Nanobody substitutions against a nucleotidyl transferase domain protein

The target is a polymerase nucleotidyl transferase domain-containing protein from the Bacteroidota/Chlorobiota group. The site covers a helix bearing both hydrophobic and charged residues, two strands with an aspartate each, and the adjoining loops.

Target sequence: MRTLDDIRAQLQAELPMLRERYDVDRIGICGSYVRGEQTEDSDLDLLVTFTETPGLIEFIGLERYLEDALGVSVDLGTPDGLKEGPAAENIHREVEYL

Starting nanobody (VHH): QLQLVESGGGLVQPGGSLRLSCEASGFTVGIRAMGWYRQAPGKQRELVAFITRLGFPVYADSVKGRFTISRDNAKNTVYLQMNSLRPEDTAIYYCAKFKRGLFYVDDEDNIYWGKGTPVTVSS

Predicted complex (target, then binder):
């Protein structure tokens, strides 16, 4: 089971490639991993922004790449898509951007 | 028992609009990614749009700028607003729930399907 520190370090190392190949602008970690509450079945929750909005194939490719590289299930979101009440407010407070 | 019930399909002229609804039961929308597929006669089913568990909408190039996916957690419903409809959009539209991430979006074992709602765009 991976820790927040392990995930952060690997994402930092991947960030230049993510920016170059996938048009990633910022990436943040949230959810159970940032709270230290993850289990073996937990998804890694990532908030991502892009310099150019990806199409379907590019987005799926990014998610598959991250899952393969990190060895955990990944779920991607965007900060703008989270503005829906108390759950979104908790995510905005806890998110740790790289 | 998990169910997805689509509605809102019908016959519309080119350039028109429809809003499809997908009411879920047996689970809460927002705990997994959800999306819309479509299947035109004689064609393979294709992913049209999805919204991730964390609210990120993604669209196929053929519908980007014309379709909008959204969800209403209070009504346990996912929507597809379809504007500027074209004859090529004619298909049966299926609501979909992904069982785990989007890693296997082309694997039918990863997807629970609704029954579909037909959309016909014709002059």

All structures and binding effects here are computed, and none has been measured. Numbering is sequential along each chain rather than by an antibody scheme. Substitutions are always in the binder, and each step starts from the template, meaning the best design so far.

1. L102I changes a CDR3 leucine that rests against target F59 and E63. It is predicted to impair binding. No reliable pose emerges, so contacts cannot explain why this close isomer fares worse.

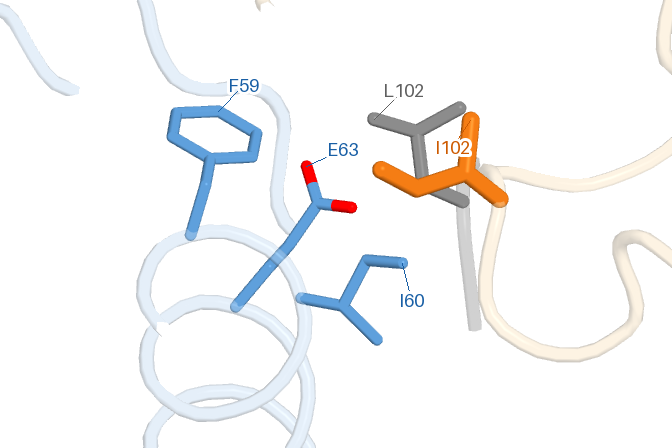
L102I, with the old side chain in gray, the new one in orange, and target F59, I60 and E63 in blue. Only one of the repeated predictions is pictured each time, with dashes for its possible hydrogen bonds; the text goes by what most predictions agree on, which may be fewer bonds.

2. L102Y puts an aromatic ring in place of the same leucine, beside target F59 and E63. This is computed to be unfavorable. The variant's placement is uncertain, though tyrosine may be too bulky to sit against the helix.

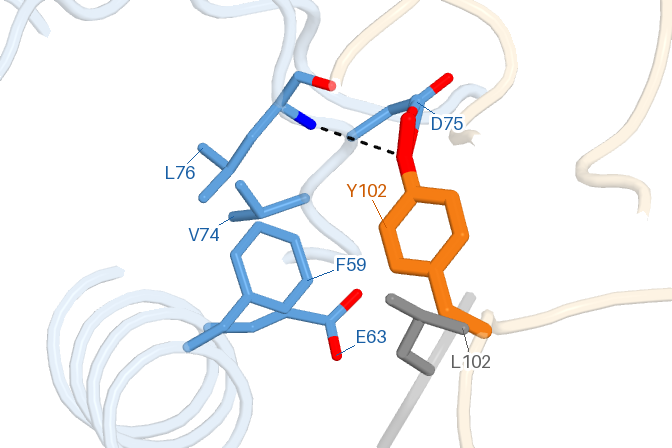
L102Y with target F59, E63 and L76.

3. F56Y+G101R alters a CDR2 ring that touches target F50, P54, F59, G77 and T78, and a CDR3 glycine that only grazes target E63. The pair is expected to hurt. There is no dependable model of the complex, and this step alone cannot separate the two effects.

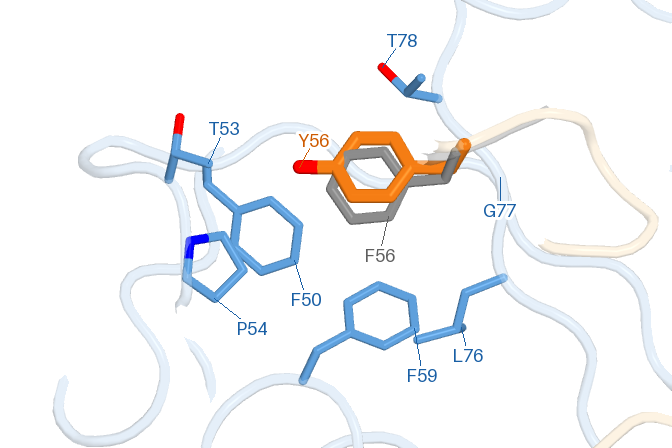
F56Y laid onto the template's pose, with target F50, P54, F59 and T78.

4. F56Y now comes alone, adding a hydroxyl to the ring lying among target F50, P54 and F59. It is predicted to be harmful even without G101R. The new contacts are unresolved, but burying a hydroxyl in this largely nonpolar spot could be costly.

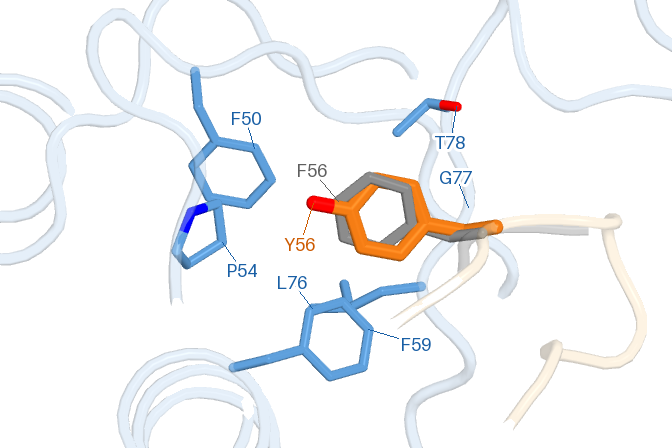
F56Y with target F50, P54, F59, G77 and T78.

5. L54I reshapes a CDR2 leucine lying across target strand residues D45, D75, L76 and G77. The substitution is computed to be unfavorable. With no trustworthy pose, it is only a guess that branching nearer the backbone fits the strands poorly.

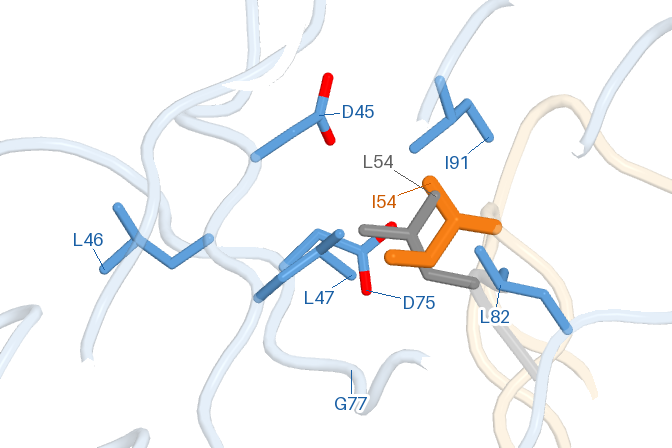
L54I with target D45, D75 and G77.

6. L54Q+L102K puts an amide in place of the leucine on the target strands, and a positive charge in place of the leucine on target F59 and E63. Together they are predicted to impair binding. The binder cannot be placed with confidence. Lost hydrophobic packing at either position might be responsible.

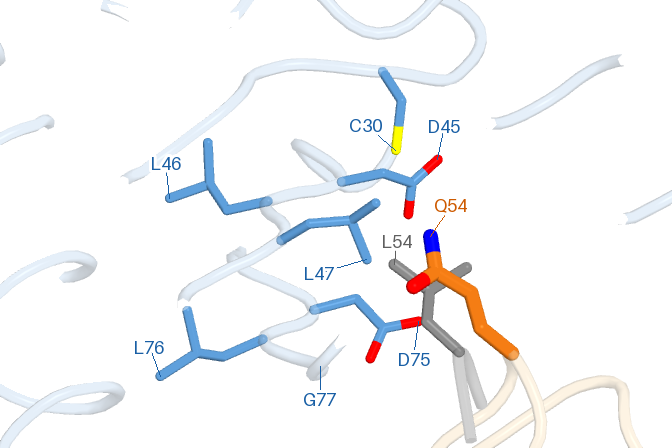
L54Q with target D45, D75, L76 and G77.

7. F103S removes a CDR3 ring that lies against target R64 and E67, at a position whose backbone hydrogen-bonds to that arginine. It is predicted to improve binding greatly, and the variant becomes the template. Serine keeps the backbone bond and the contact with target R64, and adds a hydrogen bond to target E67. Elsewhere, binder A60 now meets target L56. A small hydroxyl probably suits this charged stretch of helix better than a phenyl ring.

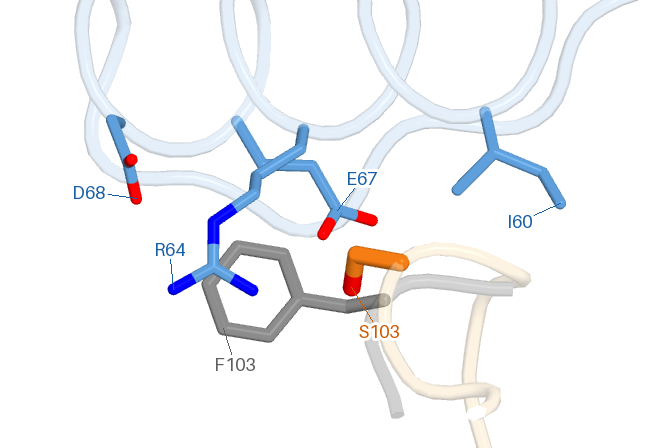
F103S with target R64, E67 and D68.

8. F50W+S103D enlarges the CDR2 ring that covers target L56, F59 and I60, and replaces the serine bonded to target R64 and E67. The combination is expected to hurt badly. No credible pose results. Tryptophan might crowd the hydrophobic patch and aspartate might repel target E67, but neither is tested alone.

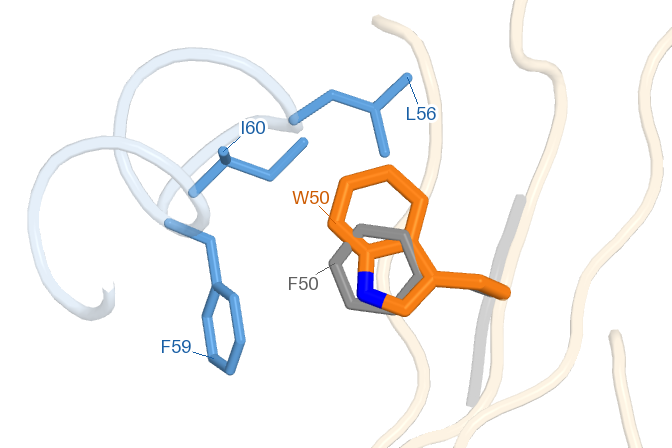
F50W laid onto the template's pose, with target L56, F59 and I60.

9. L54H swaps the leucine over target D45, D75, L76 and G77 for a polar ring. This is computed to be strongly unfavorable. The geometry is again uncertain. Since isoleucine also loses here, leucine's shape may matter as well as its hydrophobicity.

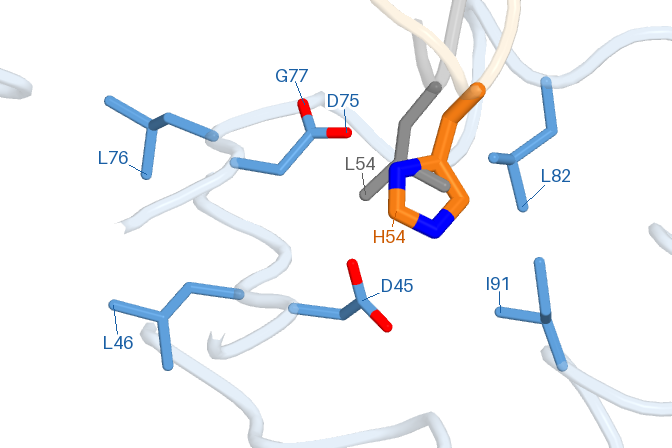
L54H with target D45, D75, L76 and G77.

10. F50M trades the ring on target L56, F59 and I60 for a flexible chain. The change is predicted to be harmful. Methionine reaches only target L56, and binder A60 loses its contact with that residue. A broad, flat ring seems better able to span the patch.

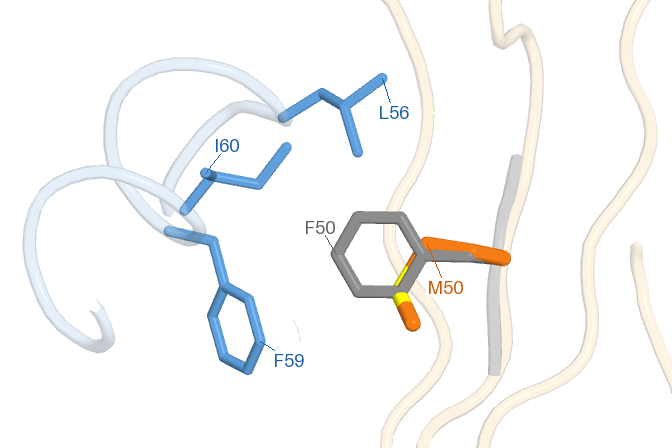
F50M with target L56, F59 and I60.

11. L102I returns on the template carrying F103S, where the leucine touches target F59 and E63 and makes a backbone hydrogen bond to the latter. It is predicted to be helpful and is carried forward. Isoleucine keeps those interactions and also reaches target I60, which plausibly explains the gain. The same substitution lost in step 1, and the two templates differ only at position 103, so its value appears to depend on its neighbor.

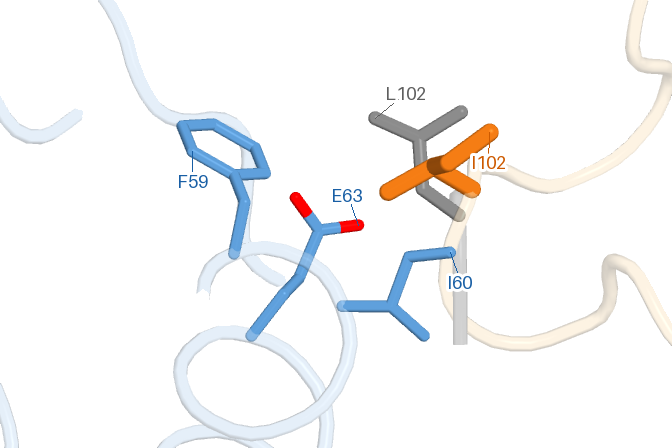
L102I with target F59, I60 and E63.

12. V58L lengthens a CDR2 valine that sits against target G55, L56 and F59. It is predicted to impair binding severely. Leucine retains only target F59, and binder A60 again parts from target L56. The larger side chain probably holds the two surfaces apart.

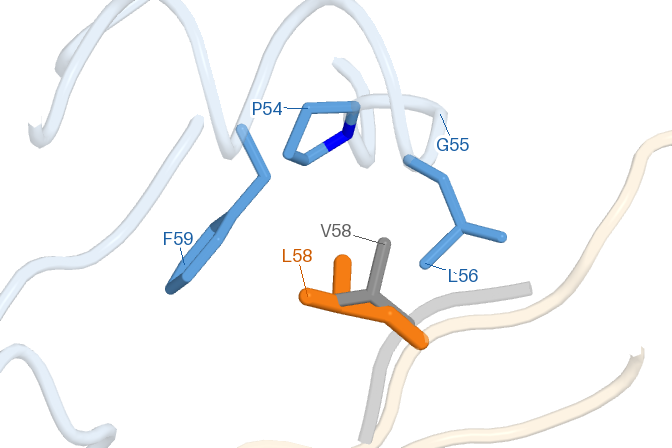
V58L with target G55, L56 and F59.

13. F56A+V58A trims both the ring on target F50, F59, G77 and T78 and the valine on target G55, L56 and F59. The pair is computed to be favorable, and both join the template. Binder A56 still touches target F59 and G77, while binder A58 touches target L56 and F59. Binder Y59 regains a backbone-to-backbone hydrogen bond with target L56, which the starting design also makes. Smaller side chains may let the backbones settle together, although neither alanine can be credited separately.

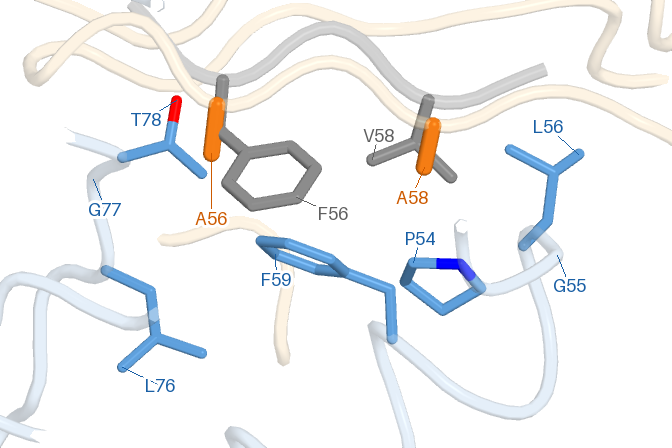
F56A+V58A with target L56, F59, G77 and T78.

14. F50Y+S103D adds a hydroxyl to the ring on target L56, F59 and I60, and puts an acid in place of the serine bonded to target R64 and E67. This is predicted to be very harmful. Tyrosine hydrogen-bonds to target E63 but loses target I60. Aspartate forms a salt bridge with target R64, yet lacks the serine's hydrogen bonds and lies close to target E67 and D68. Repulsion from those acids, lost packing, or both may outweigh the new bonds.

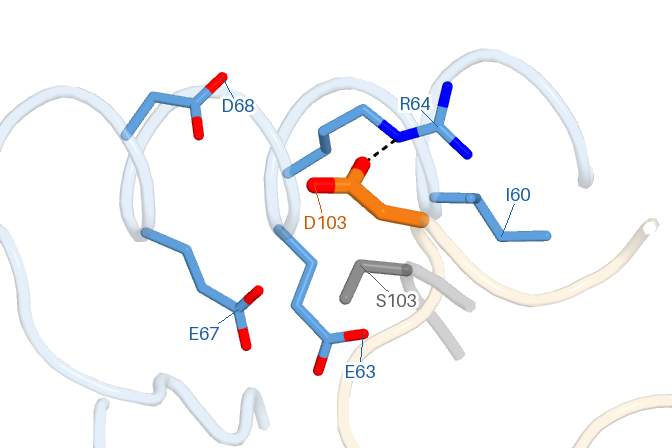
S103D with target R64, E67 and D68.

15. A56F+S103Y places rings where alanine touches target F59 and G77 and where serine bonds to target R64 and E67. These substitutions are expected to hurt. Phenylalanine adds contacts with target F50, P54 and T78. Tyrosine lies along target R64, E67 and D68, hydrogen-bonding to D68 instead of E67. Meanwhile binder I102 loses target F59, so the added bulk may disturb packing nearby. Which ring is responsible remains open.

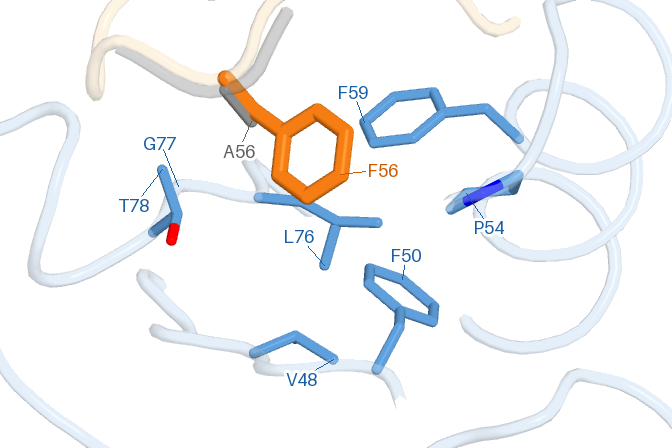
A56F with target F50, P54, F59, G77 and T78.

16. T52Y replaces a CDR2 threonine that touches target F59 and hydrogen-bonds to the backbone of target L76. The result is computed to be highly unfavorable. No convincing pose is found, but tyrosine is probably too long to make that bond from the same position.

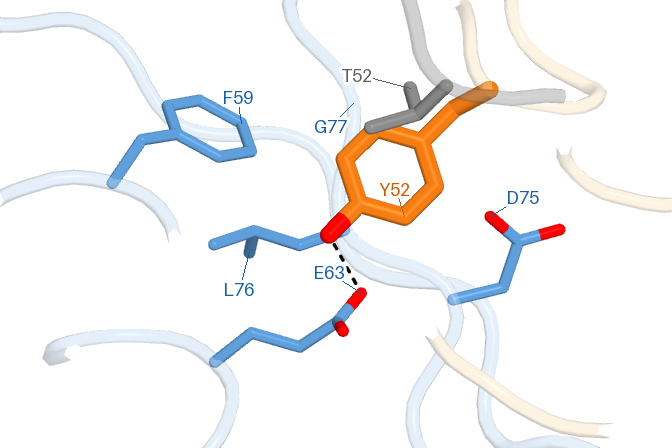
T52Y with target F59, E63 and L76.

The best design overall is the template from step 13, carrying F56A+V58A+L102I+F103S. It is predicted to bind far better than the start, and its interface is modelled with confidence.

Final sequence: QLQLVESGGGLVQPGGSLRLSCEASGFTVGIRAMGWYRQAPGKQRELVAFITRLGAPAYADSVKGRFTISRDNAKNTVYLQMNSLRPEDTAIYYCAKFKRGISYVDDEDNIYWGKGTPVTVSS

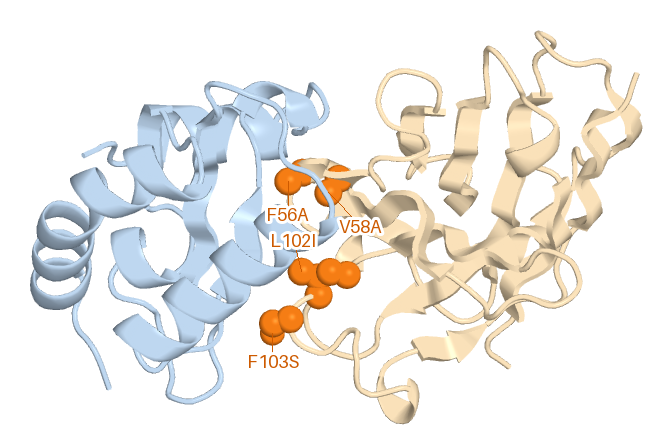
The final complex, with the target in pale blue, the binder in pale orange, and side chains that differ from the start as orange spheres.

The predictions favor a binder that covers target L56, F59 and I60 with closely fitting nonpolar side chains. Binder F50 spans all three, supported by L47, A60, V105 and I102, the last favored once serine sits beside it. On the target strands, the preferred residues are binder T52 and L54. Binder positions 56 and 58 do best as a pair of alanines, next to the backbone bond from binder Y59.

At the charged edges, the models favor a small, neutral hydrogen-bond donor at binder 103, facing target E67. They also retain salt bridges from binder R53 to target D45 and D75 and from binder D106 to target R64, though no step tests these. They argue against methionine at binder 50, tyrosine at 52, 56 or 102, isoleucine or histidine at 54, leucine at 58 and phenylalanine at 103. Larger rings at 50 and aspartate or tyrosine at 103 also look risky, but that evidence comes only from paired substitutions.